The target is a DUF370 domain-containing protein from a Bacillota bacterium.

Target sequence (residues written without a prefix): MFLHLGGCVVVPLEEVVTIVQIGREASSPDTAAFLKAAEKEGLVMNIAPDQASSATVTTKGVYLSSISAATLSKRARDLAPLRGGPLGATGS

Starting antibody Fv (heavy chain H:, light chain L:, each numbered sequentially): VH: QVQLQQSGAELARPGASVKLSCKATGYTSTYDAMQWVKQRPGQGMEWIGAIMAEFGMTRYTQKFKGKATLTADKSSSTAFMQLRSLASEDSAVYYCARRNPEDGPIDRWYWGQGTTLTVSS VL: QAVVTQESALTTSPGETVTLTCRSSTGAGVSDHFDNWVQEKPDHLFTGLIGGDTVRGPGVPARFSGSLIGDKAALTITGAQTEDEAIYFCALKQSPVEVFGGGTKLTVL

Predicted complex (target, then binder):
């Protein structure tokens, strides 16, 4: 099962930890601090060159996408009922 | 002052497991990765892996996948490394290290004092 | 996975300038990959000296400086002192992991 993040980028659904909203008024200072730290570690892949709307946090890195967190979370949920895979979503 | 305080020396038998700890004090942020390094005499430095405690995001050098397990407790600002199936080659000094975000643009590592592990039959 | 290469040993004298180098076996530029210079003194005393943007850490003597030149990271000690005798490691990012060089033993005679 793969979650499509846009830009021909996919990640294994089982690696997804959470999907968070960005690019608007941040809902959590903790999320912003985490993303800055992950960027310093070289673990952020930006696939939204203009305006990122979401960050998909995986066990191996963070992906910034122009697709909204709501849309990506729905895609993940539509995949998960077929397998009952573990998926957490933040931002709800 | 920021400080990393590691747990005391360990003596273990082959096949056992050990859990090492690293407590961070003086930091106001818990989001930077805690890194773990192995040093044996004459062997230089081997980077084992790192944990970012916020979402439990871990990464490991391939050699240590299955050998080391990194966990963290945000409330106590303590990171842990479990080493399993101990063998003589696991005898080493193990360090934790991390950055201090309050240093501003400076991103050098601060180091713990090390924990010596001896695996003997 | 790339090998990180450093001089195995260097000798200098008090007051002289010495430069240690660090590079990746890939030959790629190090400006996006360099992470840290680390000093090891006797009894396993590790000190981070220079971070990824080559800025010197708090409490690190001003004689230590870092630079990035093409495929090399450099640590320069301007006016070496006897207490600078140590082993110096560099670390490069090879996302998602870090790789250390073999270390340079600096002798100050």
């Amino acid at each position: 099962m793969f979650l499509h993040l846009g830009g021909c980028v996919v990640v294994p659904l089982e690696e997804v930890v959470t999907i968070v909203q960005i690019g608007r008024e941040a809902s959590s200072p903790d999320t912003a601090a985490f993303l800055k730290a992950a960027e310093k570690e070289g673990l952020v892949m930006n696939i939204a060159p203009d305006q990122a709307s979401s960050a998909t946090v995986t066990t191996k890195g963070v992906y910034l996408s122009s697709i909204s967190a709501a849309t990506l979370s729905k895609r993940a949920r539509d995949l998960a009922p077929l397998r009952g895979g573990p998926l957490g979503a933040t931002g709800s | 002052q920021v400080q990393l305080q590691q747990s005391g020396a360990e003596l273990a038998r082959p096949g056992a497991s050990v859990k090492l700890s690293c407590k961070a004090t003086g930091y106001t942020s818990t989001y930077d990765a805690m890194q773990w390094v192995k040093q044996r005499p004459g062997q230089g430095m081997e980077w084992i892996g790192a944990i970012m405690a916020e979402f439990g995001m871990t990464r490991y050098t391939q050699k240590f996948k299955g050998k080391a397990t990194l966990t963290a407790d945000k409330s106590s600002s303590t990171a842990f490394m479990q080493l399993r199936s101990l063998a003589s080659e696991d005898s080493a000094v193990y360090y934790c290290a991390r950055r201090n975000p309050e240093d501003g643009p400076i991103d050098r590592w601060y180091w713990g004092q090390g924990t010596t592990l001896t695996v003997s039959s | 996975q790339a090998v990180v290469t450093q001089e195995s040993a260097l000798t200098t004298s008090p007051g002289e300038t010495v430069t240690l180098t660090c590079r990746s076996s890939t030959g790629a530029g190090v400006s996006d990959h360099f992470d840290n210079w680390v000093q090891e003194k006797p009894d396993h005393l590790f000190t981070g000296l220079i971070g990824g943007d080559t800025v010197r850490g708090p409490g690190v003597p001003a004689r230590f400086s870092g630079s990035l030149i093409g495929d090399k990271a450099a640590l320069t000690i301007t006016g070496a002192q006897t207490e600078d005798e140590a082993i110096y490691f560099c670390a490069l990012k090879q996302s998602p992991v870090e790789v250390f060089g073999g270390g340079t033993k600096l002798t100050v005679l």

All structures and binding effects described here are predicted by computation, and none is measured in a laboratory.

Q: Does binding to the target get worse or better with the H:M57E variant?

A: Far worse, the prediction says. In the parent, the best design so far, this CDR-H2 methionine lies against F34, L43, T59 and G61. The variant cannot be placed reliably on the target, probably because a charged glutamate is costly to bury beside phenylalanine and leucine. The starting design remains the parent.

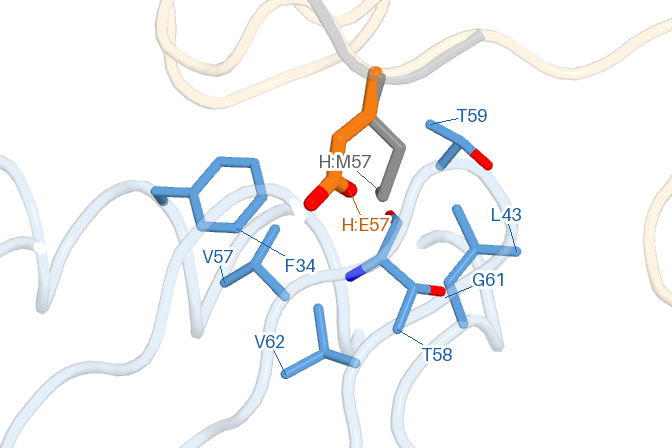
H:M57E laid onto the parent's pose near F34, L43, T59 and G61, with the old side chain gray, the new one orange and target residues blue. In every panel, a dashed line is a polar contact in that particular model; some don't hold up in repeat predictions, and the text doesn't count them.

Q: Is the combined effect of H:E54K, H:M57I and H:R99G on affinity positive, negative, or null?

A: Negative, as modelled, so the set is dropped. In the parent, H:E54 touches F34, H:M57 covers the patch around L43, and H:R99 forms a salt bridge with E41. Glycine cannot supply that bridge, which is a plausible cause. However, the variant's binding geometry is uncertain, and this step does not separate the three mutations.

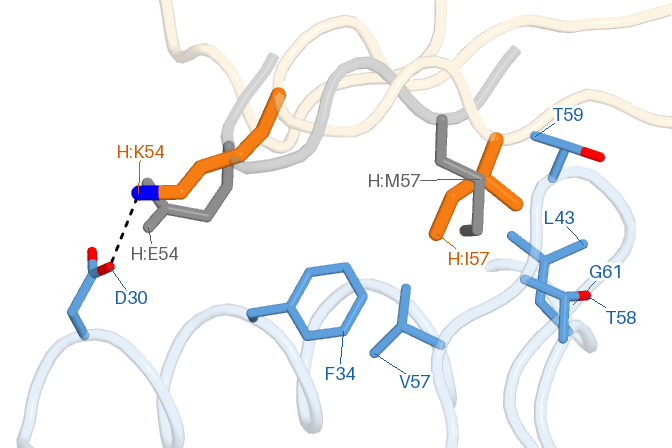
H:M57I and H:E54K, with target residues including D30, F34, L43 and T59.

Q: How would H:Y31N, H:A33K and H:M52I together change the interaction with the target?

A: They are predicted to weaken it greatly, and the parent stays. All three sites face a target helix: H:Y31 hydrogen-bonds to D30 and rests on A33 and F34, H:A33 meets E41, and H:M52 contacts F34, A37 and A38. No dependable complex emerges for the variant. A long lysine may not fit where alanine sat, even next to an acidic residue, but any of the three could contribute.

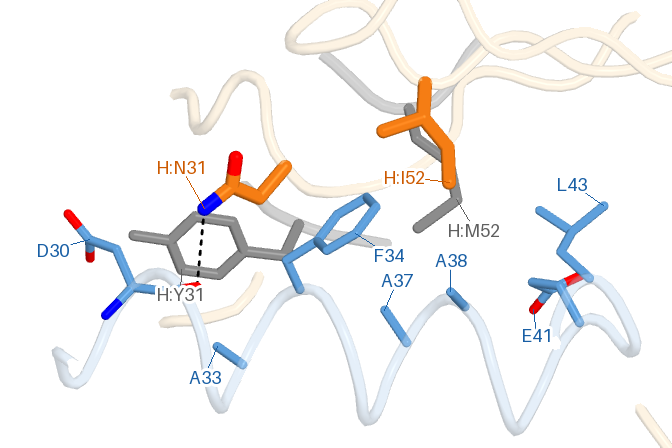
H:Y31N and H:M52I beside the target's D30, A33, F34, A37 and A38.

Q: How would binding shift if the binder took on L:K93T?

A: It would likely weaken sharply, by the prediction, so the lysine stays. L:K93 reaches from CDR-L3 to donate a hydrogen bond to the backbone of K40. Threonine is short and uncharged, and presumably cannot span that gap, though the variant's placement is too uncertain to confirm this.

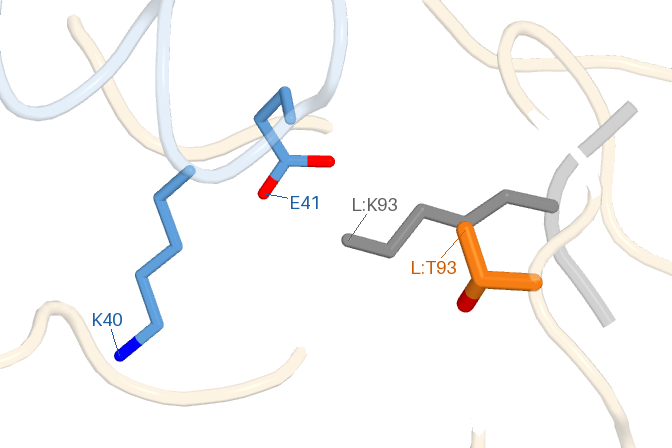
L:K93T with the target's K40 and E41.

Q: Could H:Q35R, H:M57T and H:R59Y give the binder a tighter hold on the target?

A: No, the computed hold is far looser, with no clear binding arrangement, and none is kept. In the parent, H:Q35 only grazes E41, while H:R59 forms a salt bridge with it and leans on L43. Tyrosine removes that positive charge, threonine offers less nonpolar surface than H:M57, and arginine at H:35 may crowd its neighbours. Their separate shares of the loss are unknown.

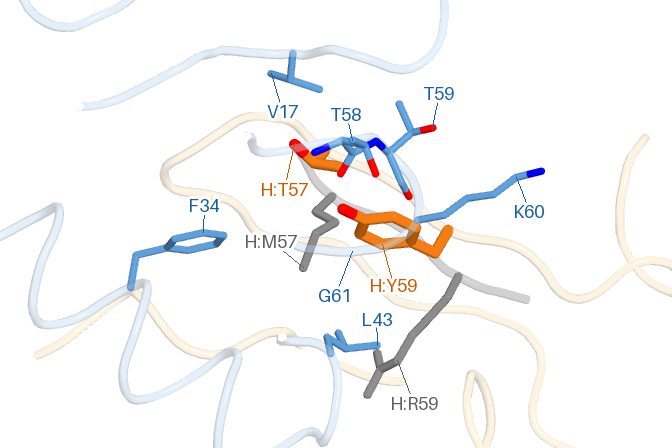
H:M57T and H:R59Y laid onto the parent's pose, near F34, L43, T59 and K60.

Q: Consider H:F55V. Does it raise, lower, or preserve binding?

A: It roughly preserves predicted binding, and the parent is unchanged. H:F55 sits on a largely hydrophobic surface made of V17, T18, F34 and V57, and valine keeps all of these but T18. Elsewhere H:M57 loses F34, while H:Q35 gains a hydrogen bond to E41 and H:D107 a salt bridge with K40. A smaller nonpolar side chain seems adequate here, perhaps because gains and losses offset each other.

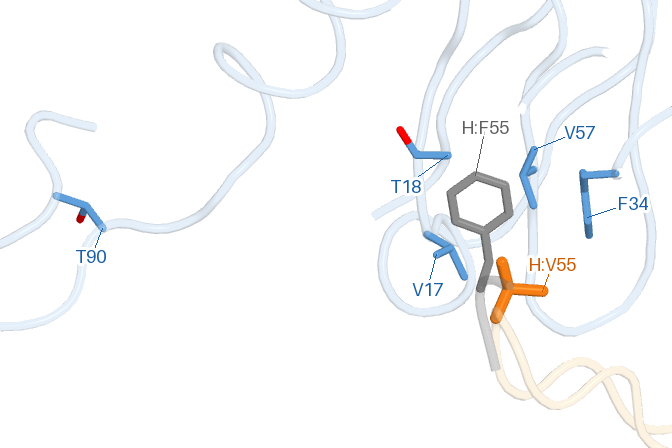
H:F55V among V17, T18, F34 and V57.

Q: Does binding get worse or better with H:D107P?

A: Most likely neither, according to the prediction, so it is not adopted. In the parent this CDR-H3 aspartate merely brushes K40. Proline makes no lasting contact with the target, and H:M57 slips off L43. The aspartate apparently contributes little in this parent.

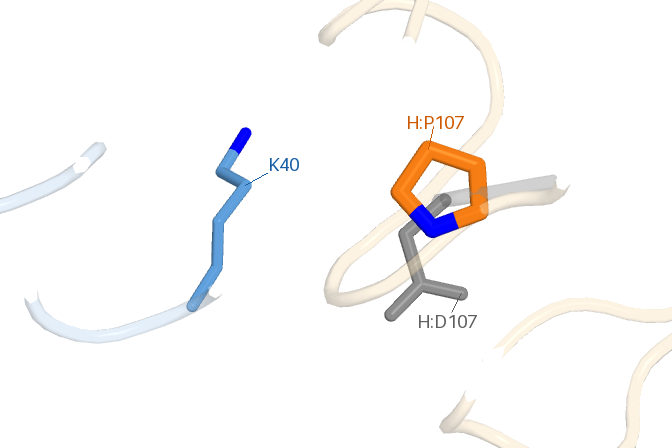
H:D107P with the target's K40.

Q: Is the effect of H:R99Q on affinity positive, negative, or null?

A: Negative in the model, and the arginine is retained. H:R99 pairs with the negative charge of E41, whereas the glutamine variant has no well-defined position on the target. Glutamine can donate hydrogen bonds but is shorter and neutral, which suggests that this site needs arginine's charge, its reach, or both.

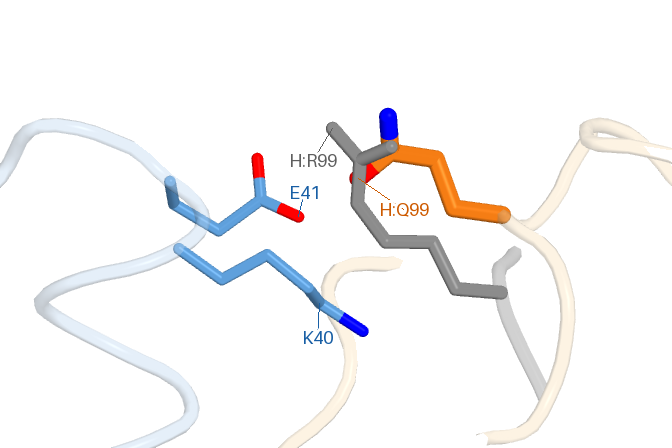
H:R99Q near K40 and E41.

Q: How would H:R59N change the interaction with the target?

A: It is expected to weaken it, so the parent stands. H:R59 makes another salt bridge to E41 and also lies against L43. The variant yields no trustworthy structure, but a small, neutral asparagine probably does neither job. Together with the previous step, this suggests that one arginine at E41 cannot stand in for the pair.

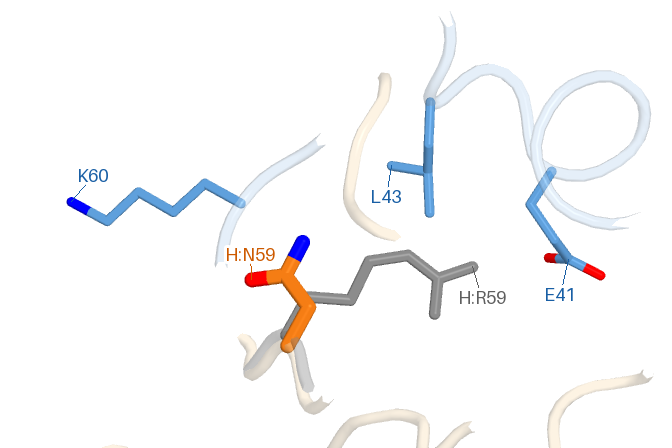
H:R59N laid onto the parent's pose, with E41, L43 and K60.

Q: How would binding shift if the binder took on H:F55Y?

A: It is predicted to strengthen, and this variant becomes the parent. Tyrosine keeps the ring's contacts with V17, T18, F34 and V57, and H:D107 gains a salt bridge with K40. That bridge also appeared with valine, without an overall benefit, and the new hydroxyl shows no hydrogen bond to the target. The contacts therefore leave the gain partly unexplained.

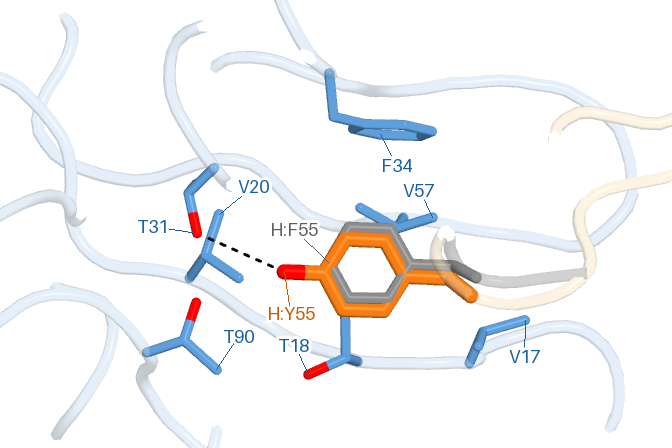
H:F55Y with target residues including V17, T18, F34 and V57.

Q: Could H:Y31N, H:E54K and H:P101Y give the binder a tighter hold?

A: Yes, the modelled hold is tighter, and all three are carried forward. H:P101 has no stable target contact, but tyrosine there lies along A37, K40 and E41 and hydrogen-bonds to E41. H:N31 keeps F34 while giving up the target's D30 and A33, and H:K54 touches F34 as the glutamate did. The new CDR-H3 contacts plausibly outweigh those lost in CDR-H1, although no variant tests H:P101Y alone.

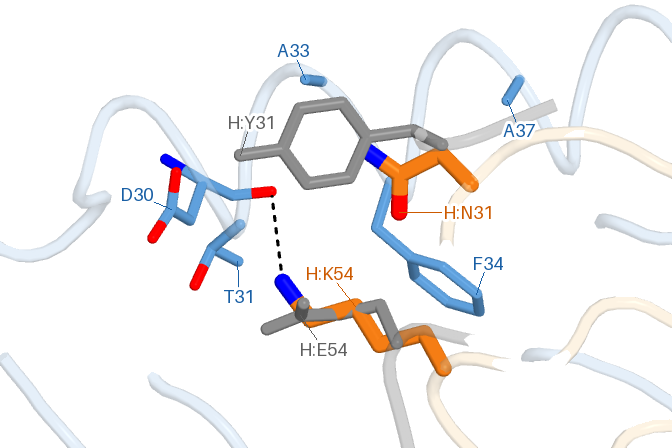
H:Y31N and H:E54K beside the target's D30, A33 and F34.

Q: Consider H:M57I on its own. Does it raise, lower, or preserve binding?

A: It leaves computed binding about the same, so the parent does not change. Methionine now touches F34, L43, T59, K60, G61 and V62. The shorter, branched isoleucine keeps F34, L43 and K60, and H:M52 picks up L43. Given the result with glutamate, nonpolar character seems to matter more here than methionine's length.

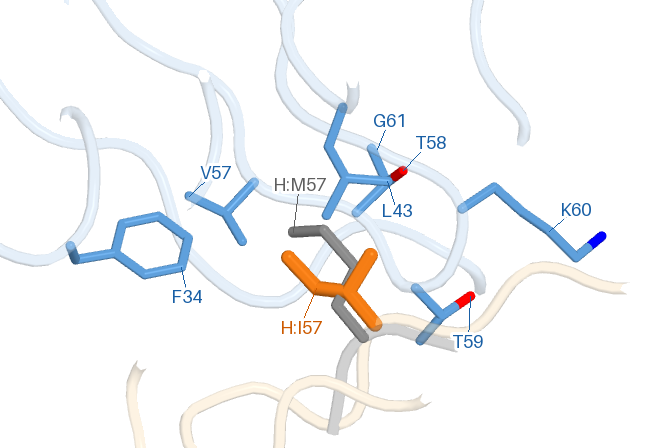
H:M57I with F34, L43 and the stretch from V57 to G61.

Q: Does binding get worse or better with H:M57I, H:P105E and L:K93R combined?

A: Better, by the prediction, making this the new parent. Where H:P105 had no persistent contact, glutamate forms a salt bridge with K36, and its backbone hydrogen-bonds to K40. L:R93, long and positive like lysine, preserves the bond to the K40 backbone, which H:R99 now also reaches. H:I57 contacts F34, L43, V57 and K60, and H:M52 again gains L43. Since H:M57I alone made little difference, the benefit probably involves one or both of the other mutations.

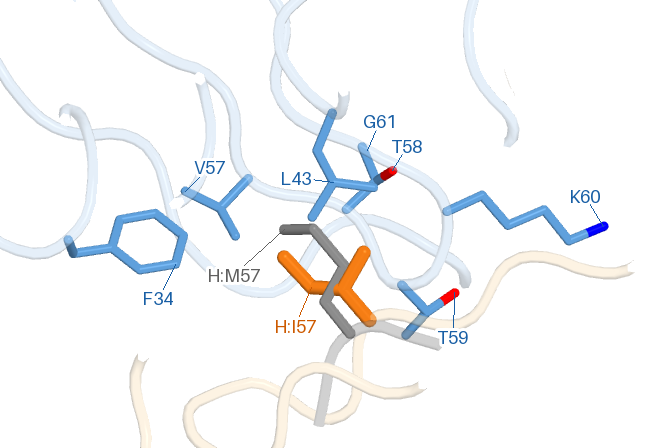
H:M57I among F34, L43, V57 and K60.

Q: Is the effect of H:M52F on affinity positive, negative, or null?

A: Strongly negative, as computed, and methionine stays. Phenylalanine keeps the contacts with F34, A37, A38 and L43 and adds E41. Elsewhere H:N31 gains a hydrogen bond to D30, while H:E105 loses its salt bridge with K36. These changes hardly account for so large a drop. One possibility is that a rigid ring fits against the helix less well than flexible methionine and shifts the surrounding loops.

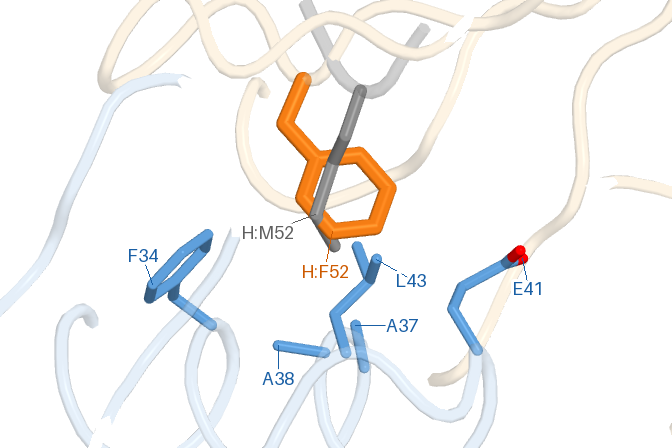
H:M52F facing F34, A37, A38, E41 and L43.

Q: How would H:Q35R, H:R59E and H:E105D change the interaction?

A: They would weaken it severely in the model, which finds no reliable complex, and all are discarded. H:R59 holds E41 by both side chain and backbone and touches L43, so glutamate there would likely turn attraction into repulsion. Aspartate at H:105 may fall short of K36, and arginine adds bulk where H:Q35 scarcely reaches E41. The charge reversal is a natural suspect, but it is not isolated.

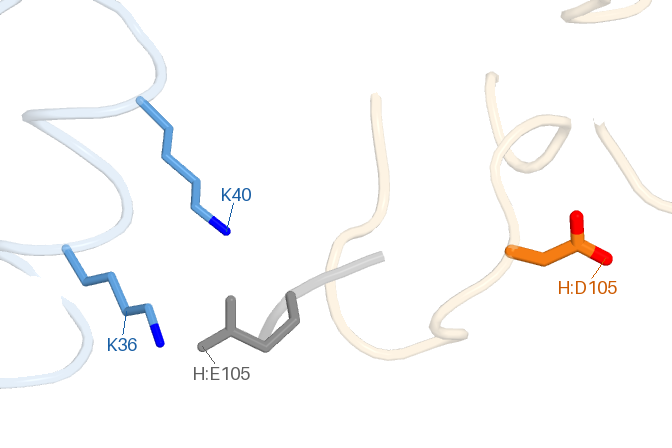
H:E105D laid onto the parent's pose, with K36 and K40.

Q: How would binding shift if the binder took on H:A33V?

A: It is expected to strengthen, and the mutation is kept. Valine rests against E41 as alanine did, and L:R93 now touches E41 too. Meanwhile H:M52 loses A38, and H:R99 loses its bond to the K40 backbone. The two extra methyl groups may fill spare room beside E41, though the contacts alone do not settle the reason.

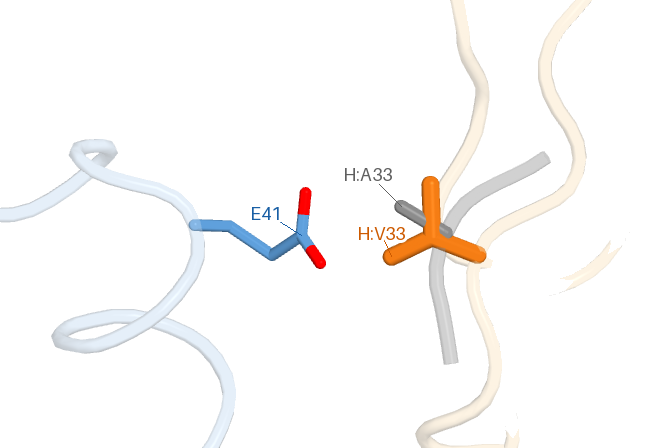
H:A33V next to the target's E41.

The best design overall is: VH: QVQLQQSGAELARPGASVKLSCKATGYTSTNDVMQWVKQRPGQGMEWIGAIMAKYGITRYTQKFKGKATLTADKSSSTAFMQLRSLASEDSAVYYCARRNYEDGEIDRWYWGQGTTLTVSS VL: QAVVTQESALTTSPGETVTLTCRSSTGAGVSDHFDNWVQEKPDHLFTGLIGGDTVRGPGVPARFSGSLIGDKAALTITGAQTEDEAIYFCALRQSPVEVFGGGTKLTVL

It carries H:Y31N, H:A33V, H:E54K, H:F55Y, H:M57I, H:P101Y, H:P105E and L:K93R. It is predicted to bind far better than the starting design, and its interface is modelled with confidence.

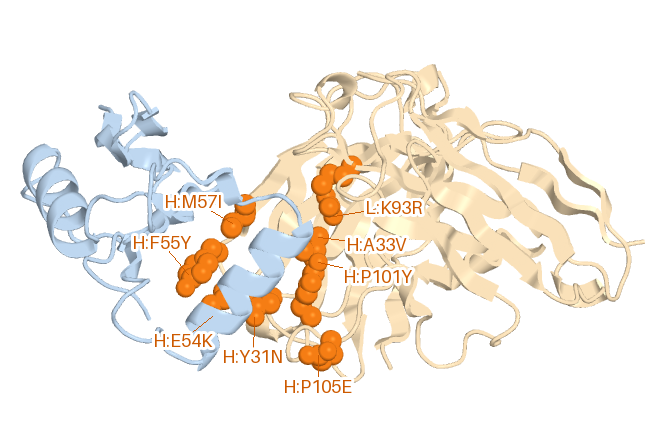
The whole final complex, with the target pale blue, the binder pale orange and the side chains that differ from the start as orange spheres.

The predictions favor a binder that surrounds E41 and covers the hydrophobic surface around F34. At E41, they favor arginines at both H:59 and H:99, with a compact valine at H:33. The nearby K40 backbone suits a long, positive hydrogen-bond donor at L:93, either lysine or arginine. Tyrosine at H:101 and glutamate at H:105 belong to favorable combinations, but neither is tested alone, and only the tyrosine remains among the final design's main contacts.

Around F34, the predictions favor flexible methionine at H:52, tyrosine at H:55, and methionine or isoleucine at H:57. H:31 and H:54 appear more tolerant. The changes to avoid are a negative charge at H:57, a bulky ring at H:52, and shorter, neutral replacements for the positive residues at H:59, H:99 and L:93.